# Fitting a nanobody to a cupin domain

How does a binder grip a surface with so few large greasy side chains? This site on a cupin domain-containing protein from Nannocystis is rich in glycine and proline, with lysines and glutamates scattered across its strands and loops. A partner must balance packing, backbone hydrogen bonding and charge.

The target sequence: MSRTGSAILFLIAMTAGCDRAPTTKSEPTPAEVAKPEPPKSPPLPAAVTSLAQAEHRQKGGGAAQIWALARGQNAFLGKLEMAPGGKVPEHRDPTEEYIHILSGSGKFMIDGQSHEVGPGTTIYMPPGALVSFENGPEPLVAIQVFAGPEPAAKYDAWERVPASP

The starting binder, a 123-residue nanobody: QVQLQESGGGLVQPGGSLRLSCAASGDIFSGGLMGWYRQAPGHQRELVAVKGSFGNTKYTESVKGRFTISRDNARKMVYLQMNSLKPEDTAVYYCNARVVIFGADDFEEYDYWGQGTQVTVSS

Numbering is sequential along each chain, with no antibody scheme. All structures and effects here come from computer predictions assessed at the interface, and none is measured.

At the start, the binder's CDR1 and CDR2 loops meet target P84, G85 and the stretch from E134 to E138, while CDR3 runs alongside target K87 toward K59. Each round is compared with the working design, the best so far.

## Round 1: F54→R + I101→L

Binder F54, in CDR2, lies across target G106, K107 and E134 to G136, and I101, in CDR3, rests on target P89. Is this variant predicted to bind less well than the starting design?

Yes, far less well, and no reliable binding arrangement emerges. Arginine may be a poor substitute for a flat ring beside a lysine, but either replacement could be responsible.

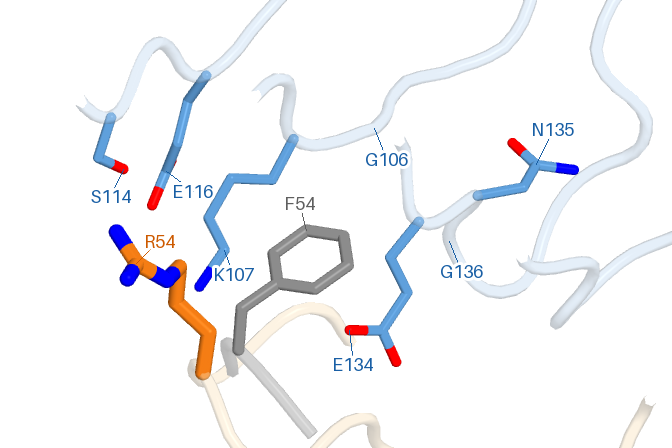
F54→R, overlaid on the earlier pose near target G106, K107 and E134, with the old side chain gray, the new one orange and target residues blue. Here and below, any dashes link polar atoms that lie close in one sampled model; the description keeps to bonds found in a majority of the models.

## Round 2: V99→I + F102→I

In CDR3, V99 touches target K87, while F102 covers target A63, A64, M82 and G86 and bonds to K87 backbone to backbone. What does this pair do to predicted affinity?

It raises it, and both replacements enter the working design. I102 keeps A64, M82 and the backbone bond, I99 has no consistent contact here, and binder A104 gains a backbone hydrogen bond to target K59. A more compact residue at 102 may let the loop settle, though the pair shares the credit.

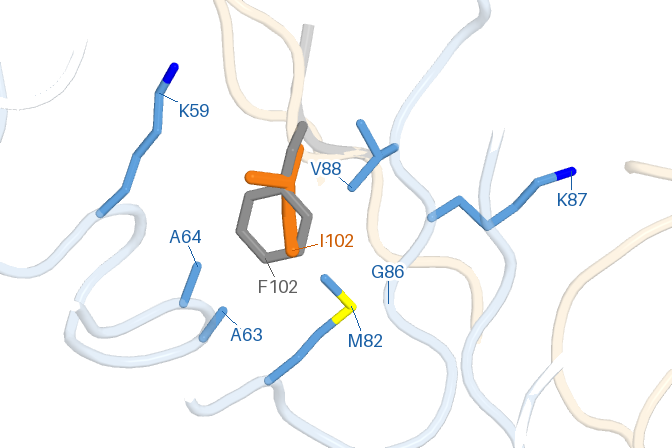
F102→I beside target A64, M82 and K87.

## Round 3: R98→L + F107→V

CDR3's R98 only grazes target P84, and F107 leans on target G60 and A63. How does the variant stack up in predicted binding?

It comes out ahead, and both are carried forward. L98 still grazes P84, and V107 sits against target K59 and G60. Binder V100 adds packing and a backbone bond with target G85, and I101 reaches K87, although D106 loses its backbone bond to K59. The loop seems to lie closer along the target, perhaps helped by shedding a positive charge near lysines.

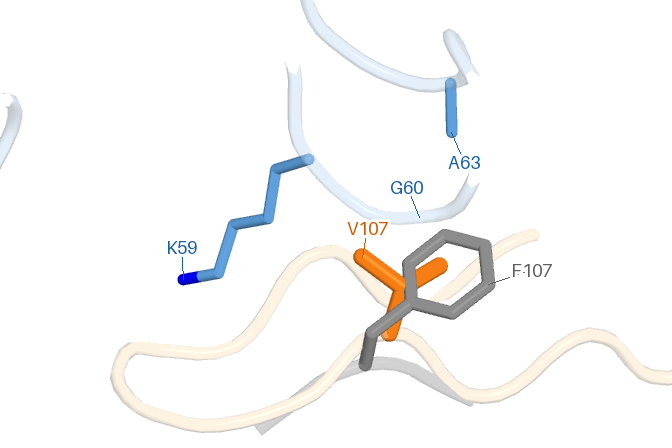
F107→V beside target K59, G60 and A63.

## Round 4: G32→A + D105→F

The backbone of G32, in CDR1, hydrogen-bonds to target E134, and D105, in CDR3, brushes target K59. Could these replacements give a tighter hold?

No, the modelled hold is looser. A32 lacks the E134 bond, binder L33 slips off target G136, and F105 finds little to touch. Glycine may permit a backbone shape that alanine resists.

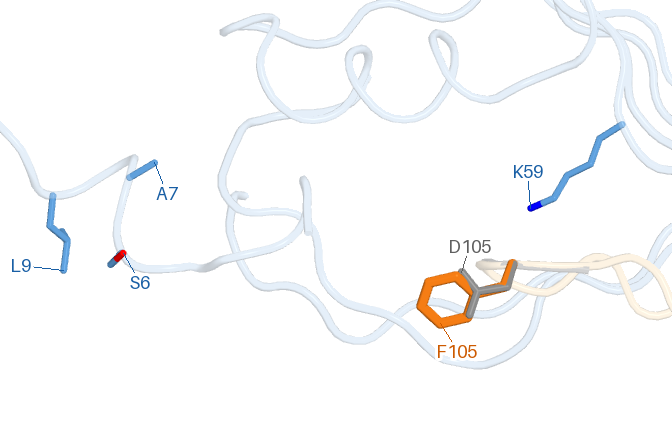
D105→F near target S6, A7, L9 and K59.

## Round 5: L33→H + V100→E

CDR1's L33 nestles among target P84, G85, G136 and P137. Binder V100 touches target G85 and pairs its backbone with G85 and K87. Is this an improvement in predicted binding?

No, it is a large regression, with no dependable pose. Both replacements put polar groups where hydrocarbon met the target, so either may cost more in lost water than it repays.

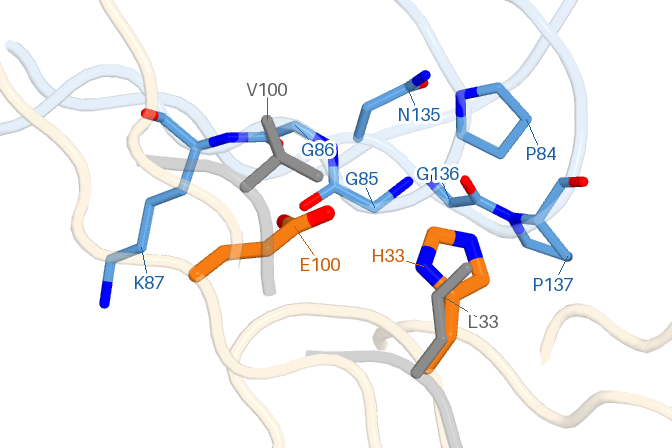
L33→H + V100→E, overlaid on the earlier pose near target P84, G85, K87 and P137.

## Round 6: N56→Q + V100→D

N56, in CDR2, touches target P137, and V100 lies along target G85 and K87. Is the variant expected to bind less well than the working design?

Yes, less well. Q56 adds contact with target S105, while D100 keeps the backbone bonds but stops packing on G85. Aspartate forms strands less readily than valine, which may matter in a paired backbone.

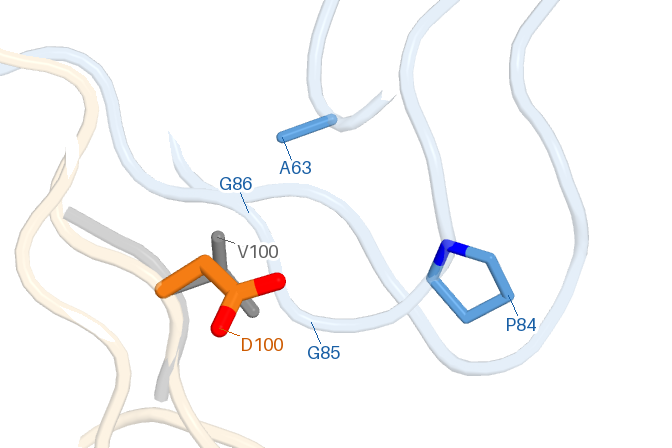
V100→D beside target P84, G85 and G86.

## Round 7: G31→V + D105→N

CDR1's G31 barely reaches target E134, and binder D105 barely reaches target K59. What happens to computed affinity?

It is essentially unchanged, so the working design stays. V31 skims target K87, and N105 has no lasting contact. Binder F29 gains a backbone bond to K87 and V100 touches target G86, but the G32–E134 and V100–G85 bonds and the L33–G136 contact go. Gains and losses may cancel.

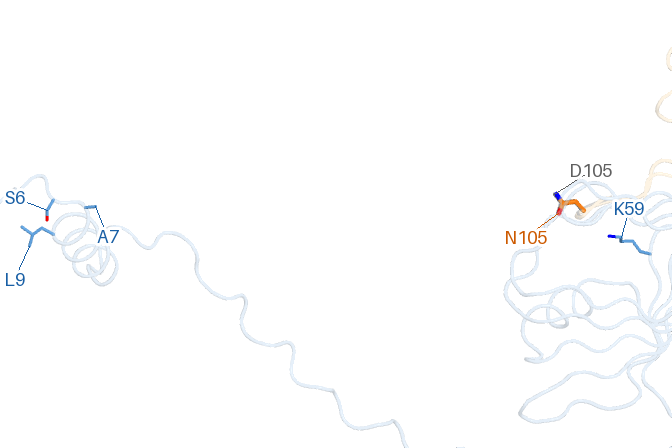
D105→N near target S6, A7, L9 and K59.

## Round 8: G52→S

G52, in CDR2, makes no regular contact with the target. Where does serine place the design on predicted binding?

Ahead, and S52 joins the working design. It only brushes target G136 and P137, while binder F54 loses G136 and V100 loses its packing on G85. The contacts do not explain the gain; serine might steady the loop.

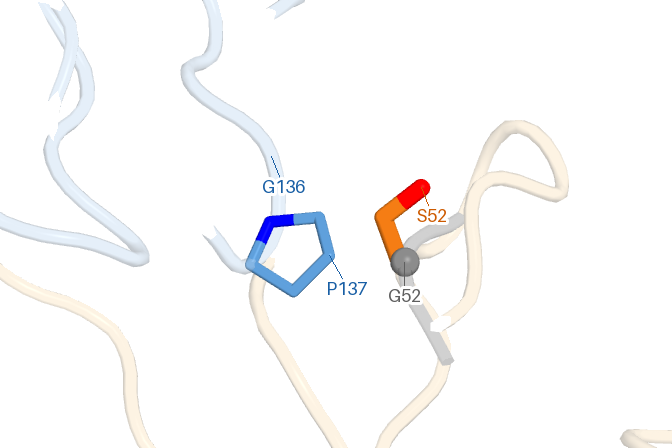
G52→S beside target G136 and P137.

## Round 9: G32→D + F54→P

Binder G32 bonds to target E134, and F54 now spans target G106, K107, E116, E134 and N135. Could this pair tighten the hold?

No, the predicted hold is far looser. D32 forms a salt bridge with target K87, but P54 makes no stable contact, and binder S53 loses its hydrogen bond to E134. A new charge pair apparently cannot offset the disruption of CDR2.

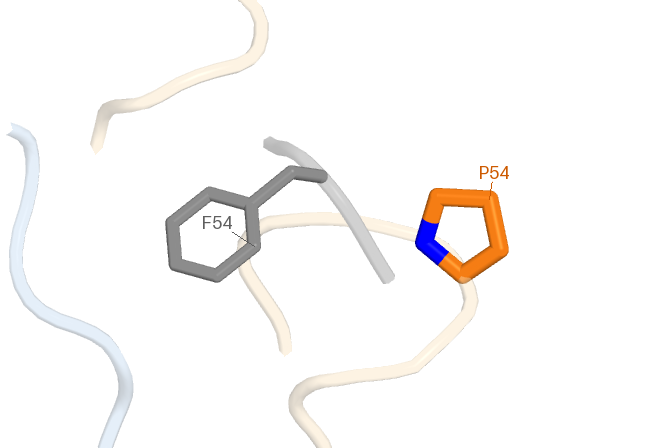
F54→P, with the old binder overlaid on the new pose and no target residue near enough to draw.

## Round 10: F54→L + I102→V

Binder F54 covers the patch around target K107, and I102 presses on target A64 and M82. Does shrinking both improve modelled binding?

No, it is a severe setback. L54 retains G106, K107 and E134 but misses E116 and N135. V102 keeps its backbone bond and loses its packing. Both side chains probably fall short of their surfaces, though their costs cannot be separated.

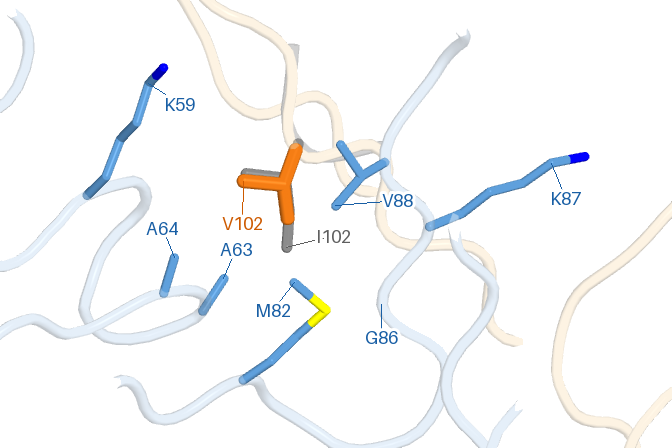
I102→V near target A64, M82 and K87.

## Round 11: D106→N

CDR3's D106 makes only glancing contact with target K59. Is the neutral amide predicted to bind less well?

No, about as well, and the working design keeps D106. N106 glances off K59 in the same way, suggesting that this nearby opposite charge contributes little.

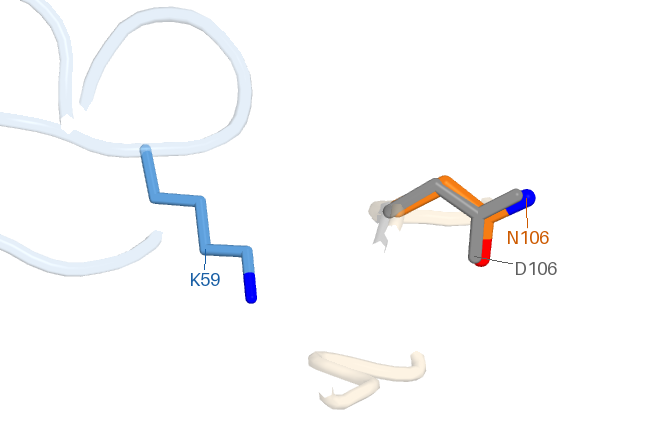
D106→N near target K59.

## Round 12: N56→Q

Binder N56 rests on target P137. What does glutamine alone do to predicted affinity?

It leaves it about the same and is not adopted. Q56 again reaches target S105 as well as P137, so extra contact need not help. This points to V100→D as the likelier culprit in round 6, although the working design has since changed.

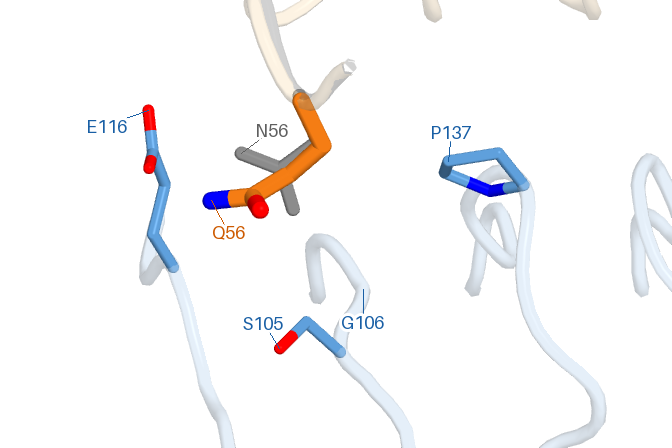
N56→Q beside target S105 and P137.

## Round 13: L33→E

Binder L33 sits between the target's P84–G85 and G136–P137 segments. How does glutamate compare in computed binding?

It falls far behind, and no trustworthy pose is found. This time the loss belongs to one replacement. Prolines and glycines offer a carboxylate no countercharge, so burying it is probably costly.

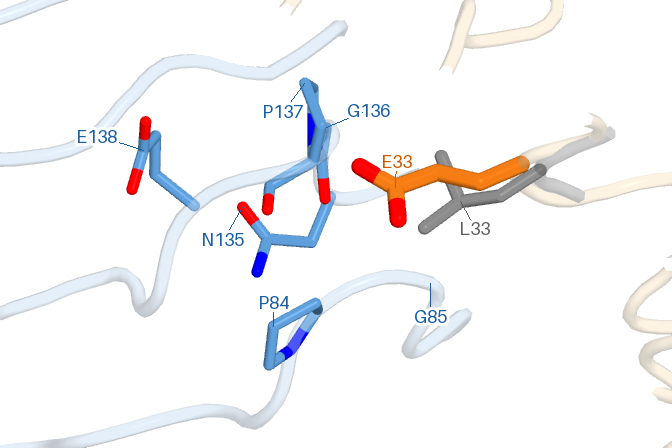
L33→E, overlaid on the earlier pose near target P84, G85, G136 and P137.

## Round 14: S53→A + I99→G

CDR2's S53 hydrogen-bonds to target E134, and binder I99 by now lies against target K87. Might the smaller residues hold more tightly?

No, the prediction is a looser hold. A53 has no hydroxyl for E134, G99 merely skims target G85, and binder I101 also leaves K87. The missing bond and a floppier CDR3 are both plausible causes.

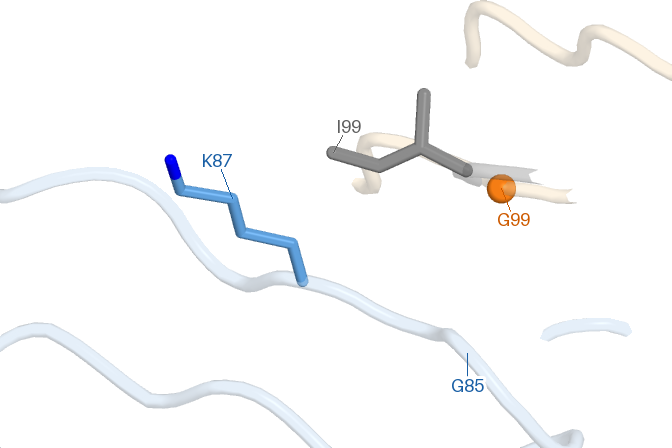
I99→G near target G85 and K87.

## Round 15: I102→F + V107→F

Binder I102 touches target A64 and M82, and V107 touches target K59 and G60. Does restoring both original rings improve predicted binding?

No, it is a step back. Both rings reach target A63, and F102 regains G86, but binder I99 and I101 lose K87 and V100 loses its backbone bond to G85. Bulk may prop the loop away from the target.

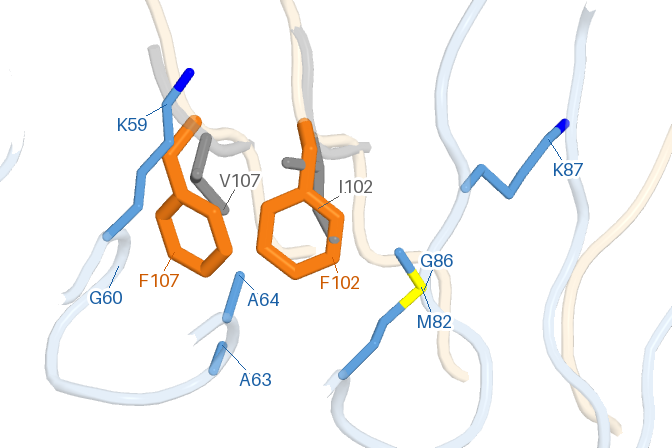
I102→F + V107→F beside target K59, G60, A63, A64 and M82.

## Round 16: F54→I + D105→S

Binder F54 stretches from target G106 to N135, while D105 just grazes target K59. Is this variant expected to bind less well?

Yes, much less well. I54 touches only G106 and K107, S105 still grazes K59, and binder I99 and I101 lose target K87. Position 54 is the likelier cause, since a branched chain cannot spread like a ring.

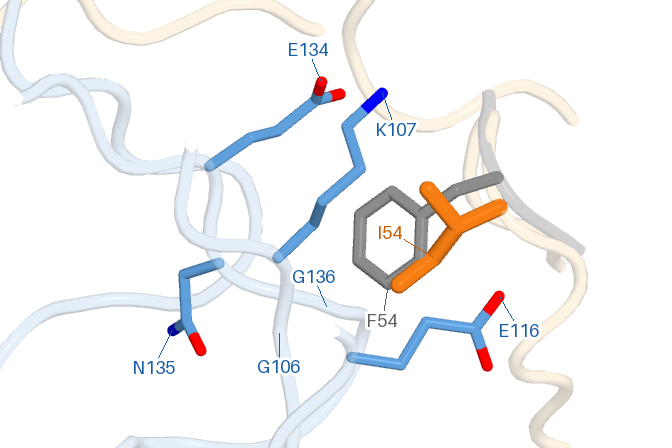
F54→I near target G106, K107, E116 and E134.

## Round 17: F54→Y + D105→Q

The ring of binder F54 contacts target G106, K107, E116, E134 and N135, and D105 remains marginal at target K59. What do tyrosine and glutamine do to modelled affinity?

They lower it, though less than the other variants involving position 54. Y54 keeps most of the patch, loses N135 and hydrogen-bonds to the backbone of target G136; Q105 stays marginal. The ring probably preserves the fit, while the hydroxyl or the glutamine carries a cost.

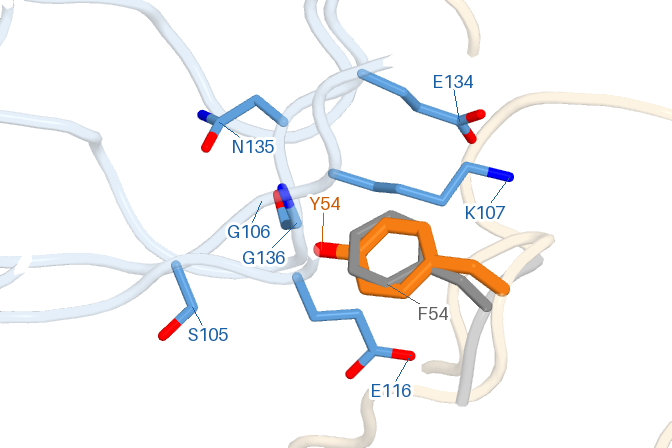
F54→Y beside target K107, E116, E134 and G136.

## Round 18: L33→N + I101→W

Binder L33 fills the space by target P84 and P137, and I101 lies on target K87 and P89. How does this variant stack up in predicted binding?

It falls behind. N33 trades leucine's packing for a hydrogen bond to the backbone of target G136, W101 touches the same residues as isoleucine, and binder N56 loses P137. A polar residue again seems ill suited to position 33, though tryptophan may contribute.

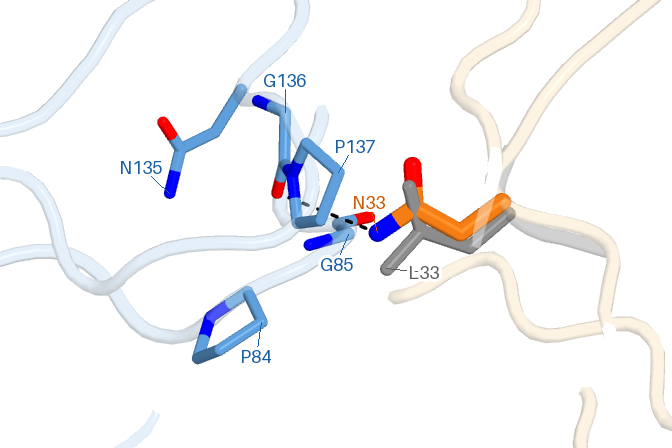
L33→N beside target P84, G85, G136 and P137.

## What this target wants

The best design is the one reached in round 8, carrying G52→S + R98→L + V99→I + F102→I + F107→V. It is predicted to bind far better than the start, with a confidently modelled interface.

Its sequence: QVQLQESGGGLVQPGGSLRLSCAASGDIFSGGLMGWYRQAPGHQRELVAVKSSFGNTKYTESVKGRFTISRDNARKMVYLQMNSLKPEDTAVYYCNALIVIIGADDVEEYDYWGQGTQVTVSS

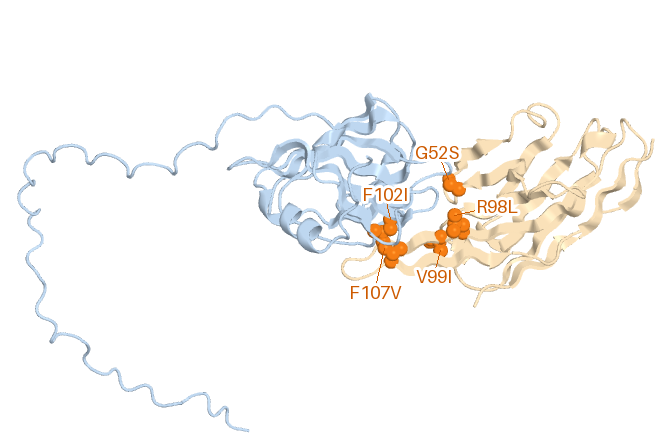
The final complex, with the target pale blue, the binder pale orange and side chains that differ from the start as orange spheres.

The predictions favor leucine at binder position 33, among target P84, G85, G136 and P137, and phenylalanine at 54, across the patch around target K107 and E134. Position 54 was never changed alone, but every variant that changed it lost ground. Binder G32 and S53 supply hydrogen bonds to target E134, K58 forms a salt bridge with E138, and serine is preferred to glycine at 52.

In CDR3, the predictions favor aliphatic residues from 98 to 102, letting the backbone pair with target G85 and K87. Isoleucine at 102 reaches target A64 and M82, and valine at 107 meets K59 and G60. Binder positions 56 and 106 tolerate the conservative replacements tried.

The models argue against polar residues at 33, acids at 100, losing the ring at 54, and restoring phenylalanine at both 102 and 107. An added salt bridge or a larger footprint is no guarantee of better predicted binding when existing packing and backbone bonds are lost.